The target was SixA, a phosphohistidine phosphatase from Acidobacteriota. The site on it comprised a strand near the C-terminus with neighboring helices and loops, and the binder was a 125-residue nanobody.

Target sequence: MLLYLAHHGAAVSPTEDPQRPLSSLGRTQVDRLSGEAAQRKVRPDVIWHSGKLRARQTAEAYWRACNPLAEFSAARWMQPGDPPRIADRLLGETRNILLAGHMPHLARLLRHLIGDDDDPASSASFPFNGLVVVEQLENGWEERWRLEAATTT

Starting nanobody: QVQLVESGGGLVQAGGSLRLACIASGRTSRIGAMAWFRQAPGKEREFVAAIDFYHGSTYYGESVKGRFTISRDNAKNTVYLQMNRLKPEDTAVYFCAAARYATNGVSLPEKYNFWGQGTQVTVSS

Folding the sequences together gives this model.
């Protein structure tokens, strides 16, 4: 199975809006990345999000671009501070799943799935506002590719 | 932990062809993409071509599109750059680069973790 880990797009500050929707920058980021994902054949059967507005709005963009027939709902264990317990729900799962969530949770989850032997010299943390694609193999999980939000040096 | 060695550079007349090779050694199972960049004296490094190892997609800089072809030989851990209809403006040091992840933004040098020493290509008029 393929697992798509999506960090939500840039959101407004809590002072500007307590519900923290995506900002105009965040909407642009997410619309571009979800389109790029669709071109690369991202087709989740299931989309789970944290329930926070910024994550749901990000999930909606991927749903619309990649597979509007996907099952779409909130899920437990996807809050920014959660341990990587959502990995337990992936046991025995065969459907392709997209998770729209938060830092540091997504970085913890990625490390939990792949393990600690990443090369620290070339290791980037989870790409901020980006997408990571992992594949379940017989003996664990392997990162296949990623999409990075816009041009940073 | 990954070493890249370029070969196939040299002197060629305008209109001619060359084939560059880049051989990867070391921890090559962790390579997600490879690319060619070039740098002429006094100029900034320019993107030439890239190949994504997961999707097999190829990408080209505008100045070389239609003339250059990047390809991969998985059995030999080798990436090739076929350069046809060479022009004097193609004269540069050509660098092979490798990235740990297959990603978007393949034209950006900062996406690449490993670099070769470069090979000189000189196109005479």
């Amino acid at each position: 199975m393929l697992l798509y880990l999506a960090h939500h797009g840039a959101a407004v500050s809590p002072t500007e809006d307590p519900q923290r929707p995506l900002s105009s920058l965040g909407r642009t980021q997410v619309d571009r990345l979800s389109g790029e994902a669709a071109q690369r054949k991202v087709r989740p059967d299931v989309i789970w999000h944290s329930g926070k507005l910024r994550a749901r709005q990000t999930a909606e963009a991927y749903w619309r671009a990649c597979n509007p027939l996907a099952e779409f709902s909130a899920a437990r264990w996807m809050q920014p501070g959660d341990p990587p317990r959502i990995a337990d729900r992936l046991l025995g799962e065969t459907r392709n799943i997209l998770l729209a969530g938060h830092m540091p949770h997504l970085a913890r989850l990625l490390r939990h799935l792949i393990g600690d032997d990443d090369d620290p010299a070339s290791s980037a943390s989870f790409p901020f506002n980006g997408l990571v694609v992992v594949e379940q193999l017989e003996n664990g999980w392997e990162e296949r590719w990623r999409l990075e939000a816009a041009t940073t040096t | 932990q990954v070493q890249l060695v370029e070969s196939g550079g040299g002197l060629v007349q305008a209109g001619g062809s060359l084939r560059l090779a880049c051989i990867a050694s070391g921890r090559t199972s962790r390579i997600g993409a490879m690319a060619w960049f070039r740098q002429a004296p006094g100029k900034e490094r320019e993107f030439v071509a890239a190949i994504d190892f997961y999707h097999g997609s190829t990408y080209y800089g505008e100045s070389v599109k239609g003339r250059f072809t990047i390809s991969r030989d998985n059995a030999k851990n080798t990436v090739y750059l076929q350069m046809n209809r060479l022009k004097p403006e193609d004269t540069a040091v050509y660098f092979c680069a490798a990235a740990r992840y297959a990603t978007n933004g393949v034209s950006l040098p900062e996406k690449y973790n490993f670099w070769g020493q470069g090979t000189q290509v000189t196109v005479s008029s």

All structures and binding effects here were computed, and none was measured. Residues are numbered sequentially along each chain, without an antibody numbering scheme. Each step made two mutations in the baseline, the best nanobody so far.

Step 1 made N104S+E110S in CDR3. N104 had hydrogen-bonded to target E36 and the E148 backbone while resting against L147 and E148; binder E110 had no lasting contact. The prediction on SixA was a probable large impairment. No reliable complex emerged, perhaps because serine was too short to reach both hydrogen-bond partners.

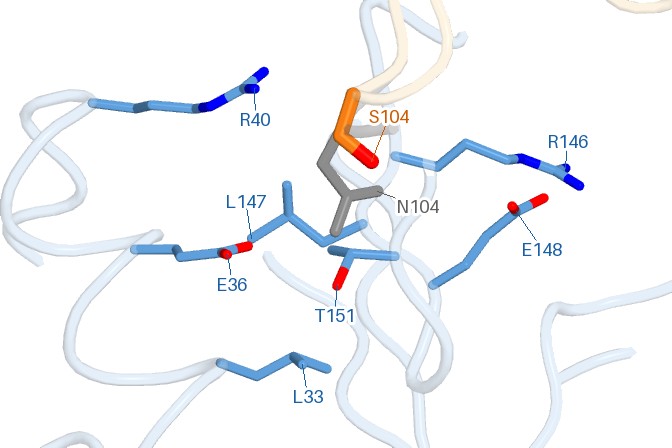
N104S near target E36, L147 and E148, with the old side chain gray, the new one orange and target residues blue. Only one of the repeated predictions is pictured each time, with dashes for its possible hydrogen bonds; the description keeps to bonds found in a majority of the models.

Step 2 made Y101W+T103S in CDR3. Y101 had lain against target E143 and R146, while T103 touched R146 and hydrogen-bonded to its backbone. The computed binding call was a gain, and the pair entered the baseline. W101 kept tyrosine's partners and added target S122; S103 gave up the packing but kept the hydrogen bond. The broader indole plausibly covered more surface, although either mutation could have contributed.

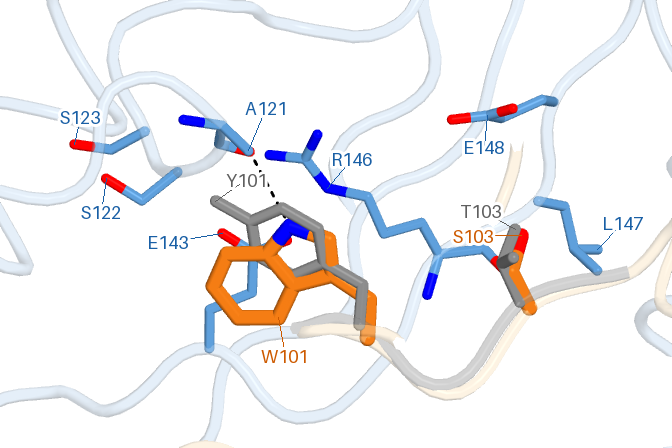
Y101W+T103S near target S122, E143 and R146.

Step 3 made Y54R+N104Y. In CDR2, Y54 had rested on target R144 and W145, while N104 bridged target E36 and E148. With these mutations, the modelled nanobody appeared to bind far less tightly. Its position became uncertain. Arginine may have been repelled by R144, and tyrosine may have been too bulky for asparagine's place.

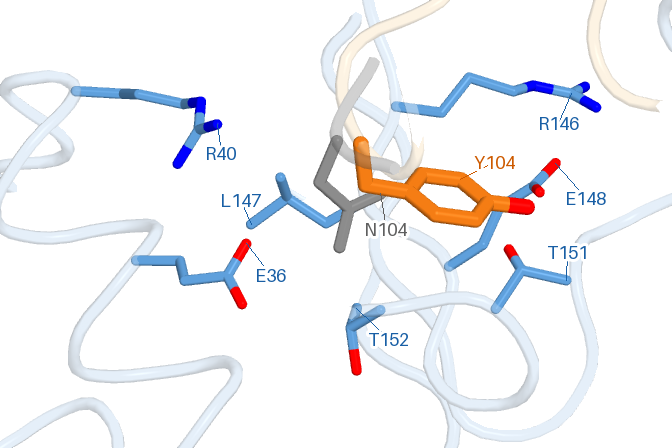
N104Y, overlaid on the earlier design's pose, near target E36, L147 and E148.

Step 4 made N104F+L108Q, replacing the same bridging asparagine and a CDR3 leucine with no steady partner. Once the pair was introduced, the predicted interaction was severely undermined. No dependable arrangement was found, possibly because a phenyl ring cannot replace an amide's hydrogen bonds.

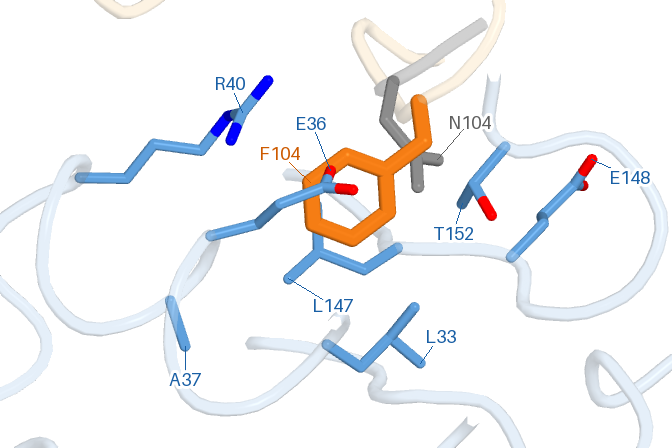
N104F, overlaid on the earlier design's pose, near target E36, L147 and E148.

Step 5 made Y59A+R100M. Y59 in CDR2 had grazed target R40, and R100 in CDR3 had formed salt bridges with target D117 and D119. Binding was expected to be weaker than the baseline's. A59 lost touch, and M100 only brushed target D119 and S122. Removing a positive charge beside this acidic loop was a likely cost.

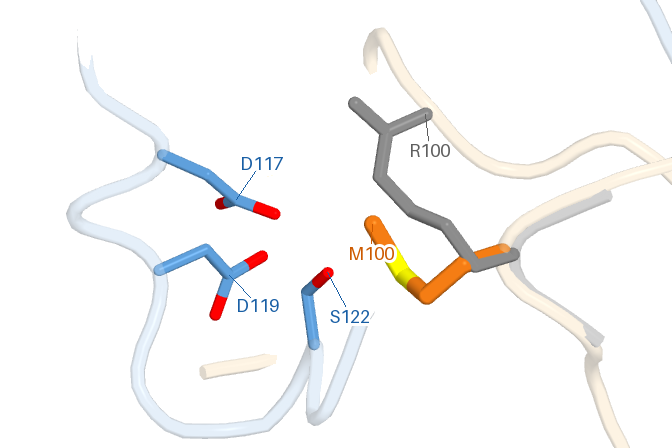
R100M near target D117, D119 and S122.

Step 6 made R27P+H55R. R27 in CDR1 had lightly touched target D118, and H55 in CDR2 had sat against target R40 and W145. Predicted affinity declined from the baseline. P27 had no steady partner, while R55 touched R40 and hydrogen-bonded to its backbone but left W145. Binder A102 gained contact with that tryptophan, and R100 lost its bridge to target D117. The new contacts apparently did not repay the losses.

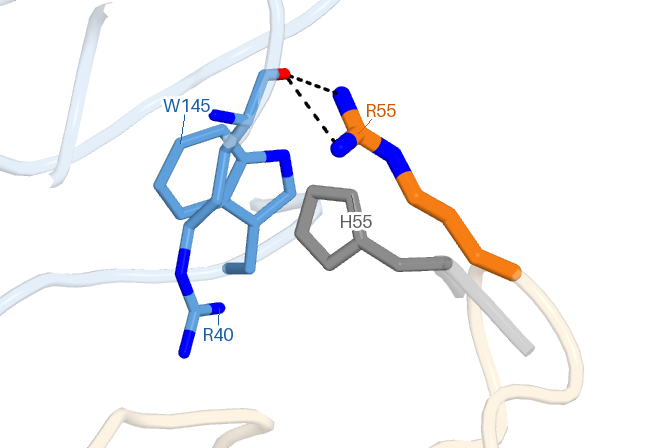
H55R near target R40 and W145.

Step 7 made E110T+N113T, at two CDR3 positions without persistent target contacts. The prediction on SixA was a probable improvement, and both mutations were carried forward. Neither threonine engaged the target, although binder R27 now settled against target D118. The contacts did not clearly explain the gain, which may have been indirect.

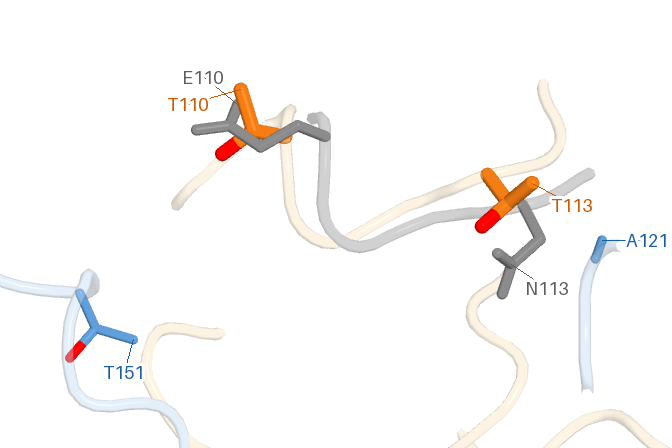
E110T+N113T with target A121 and T151.

Step 8 made R27T+R100Q. R27 had packed against target D118 in a salt bridge, whereas R100 by now only skimmed target D117 and S122. The computed binding call was a loss. Neither replacement held a contact, and binder R30 also lost its bridge to D118, again suggesting that the acidic loop favored positive partners.

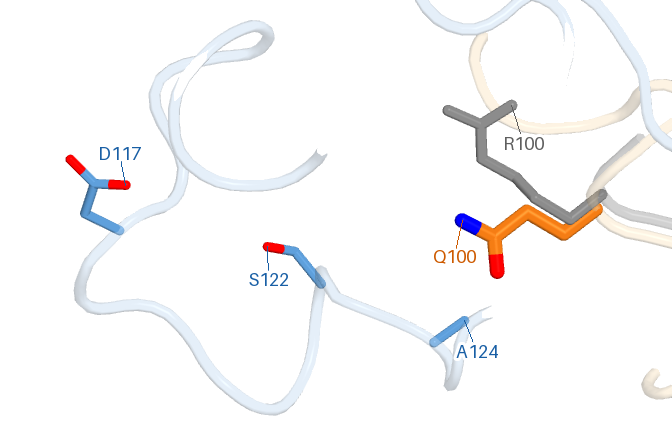
R100Q near target D117 and S122.

Step 9 made Y54F+L108I. Y54 had covered target R144 and W145, and L108 now leaned on target T151. With this pair, the modelled nanobody appeared to bind much less tightly. Both replacements kept those contacts. Elsewhere, binder R100 gained a bridge to target D119 and N104 packed against target E148, but R27's packing and R30's bridge with target D118 disappeared. The missing hydroxyl or altered branching may have mattered, though the contacts left the size of the loss unexplained.

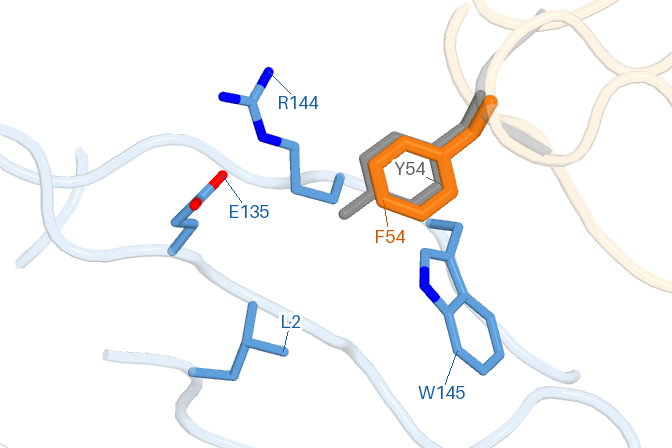
Y54F near target E135, R144 and W145.

Step 10 made Y54Q+L108S, replacing the same ring on target R144 and W145 and the leucine on target T151. Once these mutations were made, the predicted interaction was greatly weakened. The nanobody could not be placed reliably, plausibly because smaller, polar side chains removed packing at both spots.

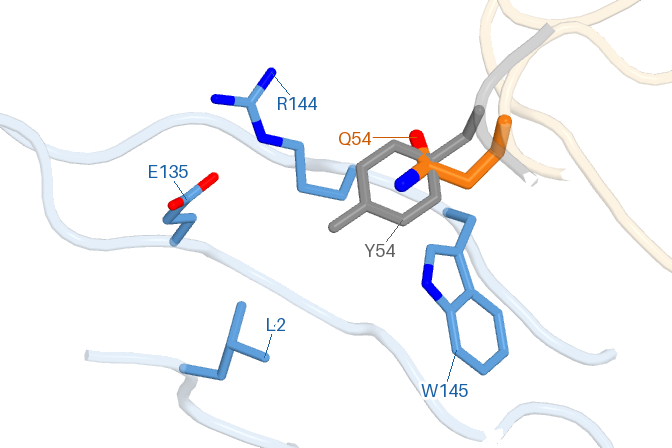
Y54Q near target L2, R144 and W145.

Step 11 made Y54R+G105L. Y54 had lain on target R144 and W145, and G105 in CDR3 had just reached target T151. This variant was expected to bind far more weakly than the baseline. No convincing complex formed. Besides the loss of the ring, leucine may have crowded a turn suited to glycine.

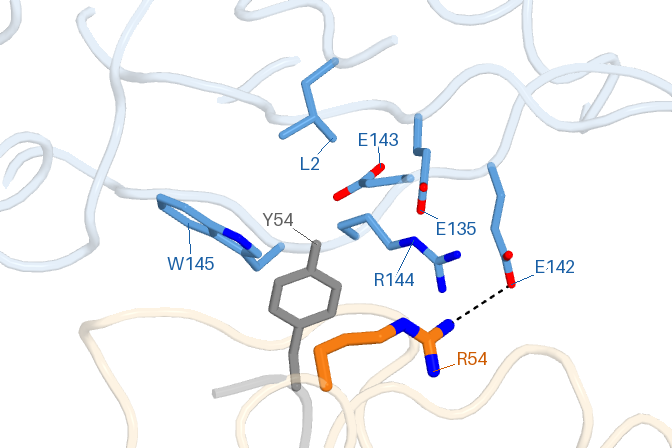
Y54R near target E135, R144 and W145.

Step 12 made Y54R+A102N, changing that tyrosine along with a CDR3 alanine whose backbone had hydrogen-bonded to the backbone of target R146. Predicted affinity fell steeply from the baseline. The binding geometry was unresolved, as in both earlier Y54R variants, which cast suspicion on arginine without clearing A102N.

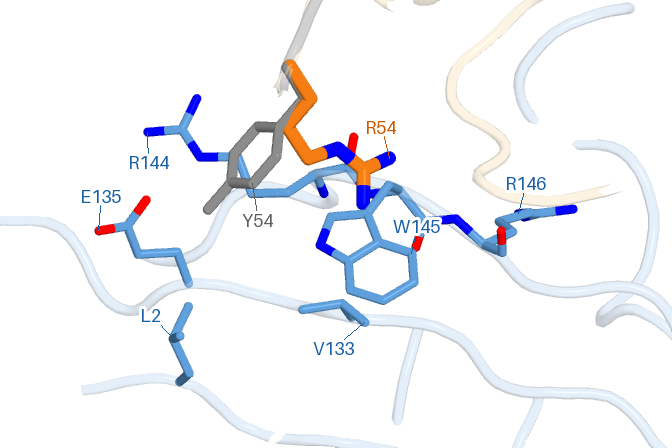
Y54R, overlaid on the earlier design's pose, near target R144, W145 and R146.

Step 13 made Y54F+G105A, at the ring against target R144 and W145 and the glycine grazing target T151. The prediction on SixA was a probable large impairment. F54 kept its packing and A105 met target E148, but binder S103 lost its bond to target R146 and R27 its packing on target D118. The added methyl may have shifted CDR3, though a second setback with phenylalanine also hinted at a role for tyrosine's hydroxyl.

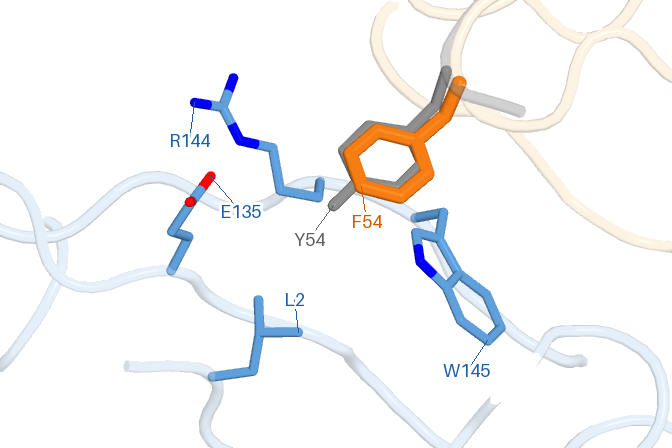
Y54F near target L2, E135, R144 and W145.

Step 14 made Y59Q+A102Q. Y59 had brushed target R40, and A102 had paired with the target R146 backbone. The computed binding call was a large loss. Q59 had no stable contact; Q102 kept the backbone pairing and hydrogen-bonded to R40. However, binder H55 no longer packed against R40, and S103 lost its bond to R146, suggesting that the longer side chain disturbed its neighbors.

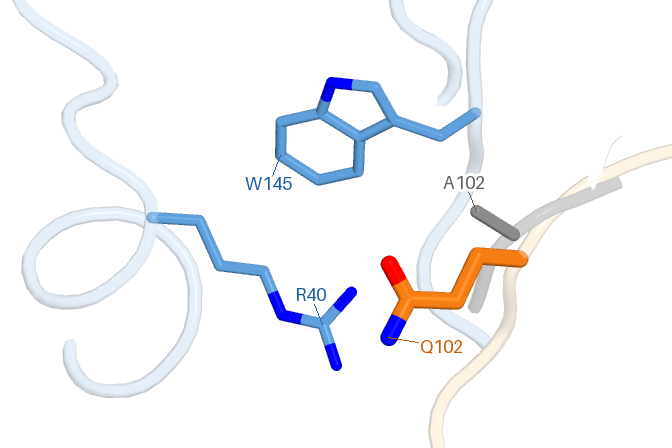
A102Q near target R40 and W145.

Step 15 made A102Y+N104L. A102 had bonded to the target R146 backbone, and N104 to target E36 and E148. With both replaced, the modelled nanobody appeared to bind far less tightly. It found no trustworthy placement. Leucine lacked the amide's bonding groups, and tyrosine may have overfilled position 102.

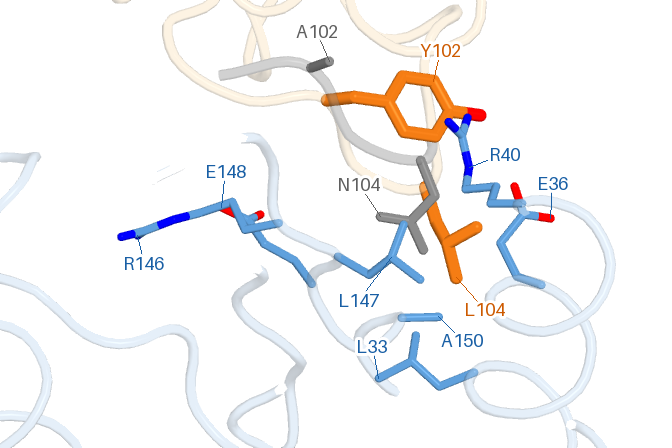
A102Y+N104L near target E36, R40, R146 and E148.

Step 16 made Y59L+A102P, at the tyrosine skimming target R40 and the alanine paired with target R146. Once the pair was introduced, the predicted interaction was roughly preserved, and the baseline stayed unchanged. L59 lost contact, while P102 kept the backbone bond and nestled against target W145. Binder H55 gained a hydrogen bond to W145, and R27 lost its packing on target D118. Compact proline seemed to fit, with gains and losses about balanced.

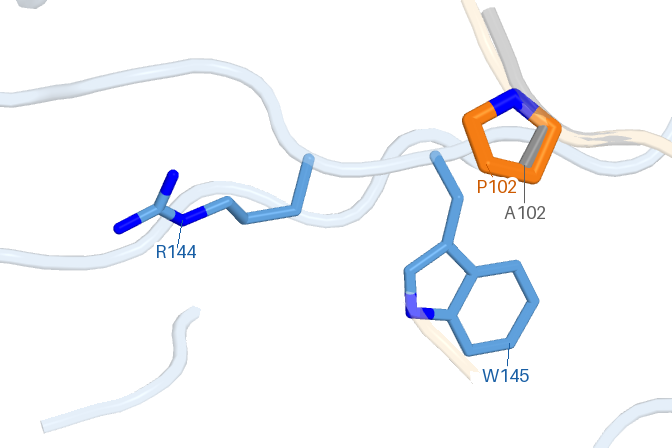
A102P near target R144 and W145.

The best design was therefore the baseline from step 7, carrying Y101W+T103S+E110T+N113T. It was predicted to be far better than the start, with a confidently modelled interface.

Final nanobody: QVQLVESGGGLVQAGGSLRLACIASGRTSRIGAMAWFRQAPGKEREFVAAIDFYHGSTYYGESVKGRFTISRDNAKNTVYLQMNRLKPEDTAVYFCAAARWASNGVSLPTKYTFWGQGTQVTVSS

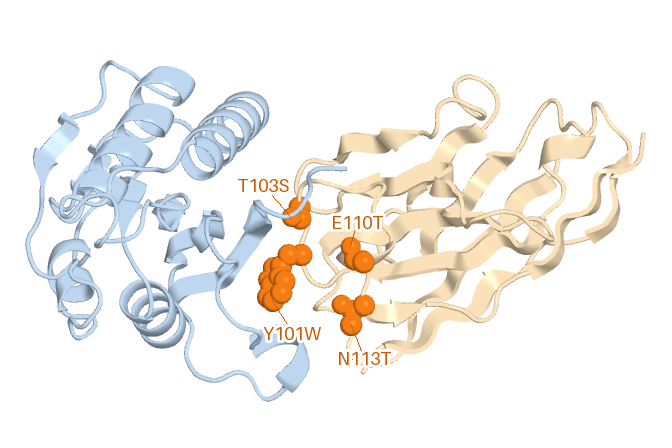
The whole final complex, with SixA pale blue, the nanobody pale orange and side chains differing from the start as orange spheres.

Because mutations came in pairs, preferences at single positions remained inferences. The predictions favored a CDR3 hydrogen-bonded along the target backbone at R146 and E148, with compact alanine or proline at 102, a small hydroxyl at 103 and asparagine at 104, which also reached target E36. They favored aromatic side chains alongside: W101 on target S122, E143 and R146, Y54 on target R144 and W145, and H55 on target R40 and W145. Positive charges completed the interface, with R27 and R30 bridging to target D118, R100 near the same acidic loop and K111 paired with target E148, while L108 covered target T151. The predictions argued against replacing N104 or Y54, even with a similar residue, placing long or bulky side chains at 102, enlarging G105, or removing the arginines that faced the acidic loop.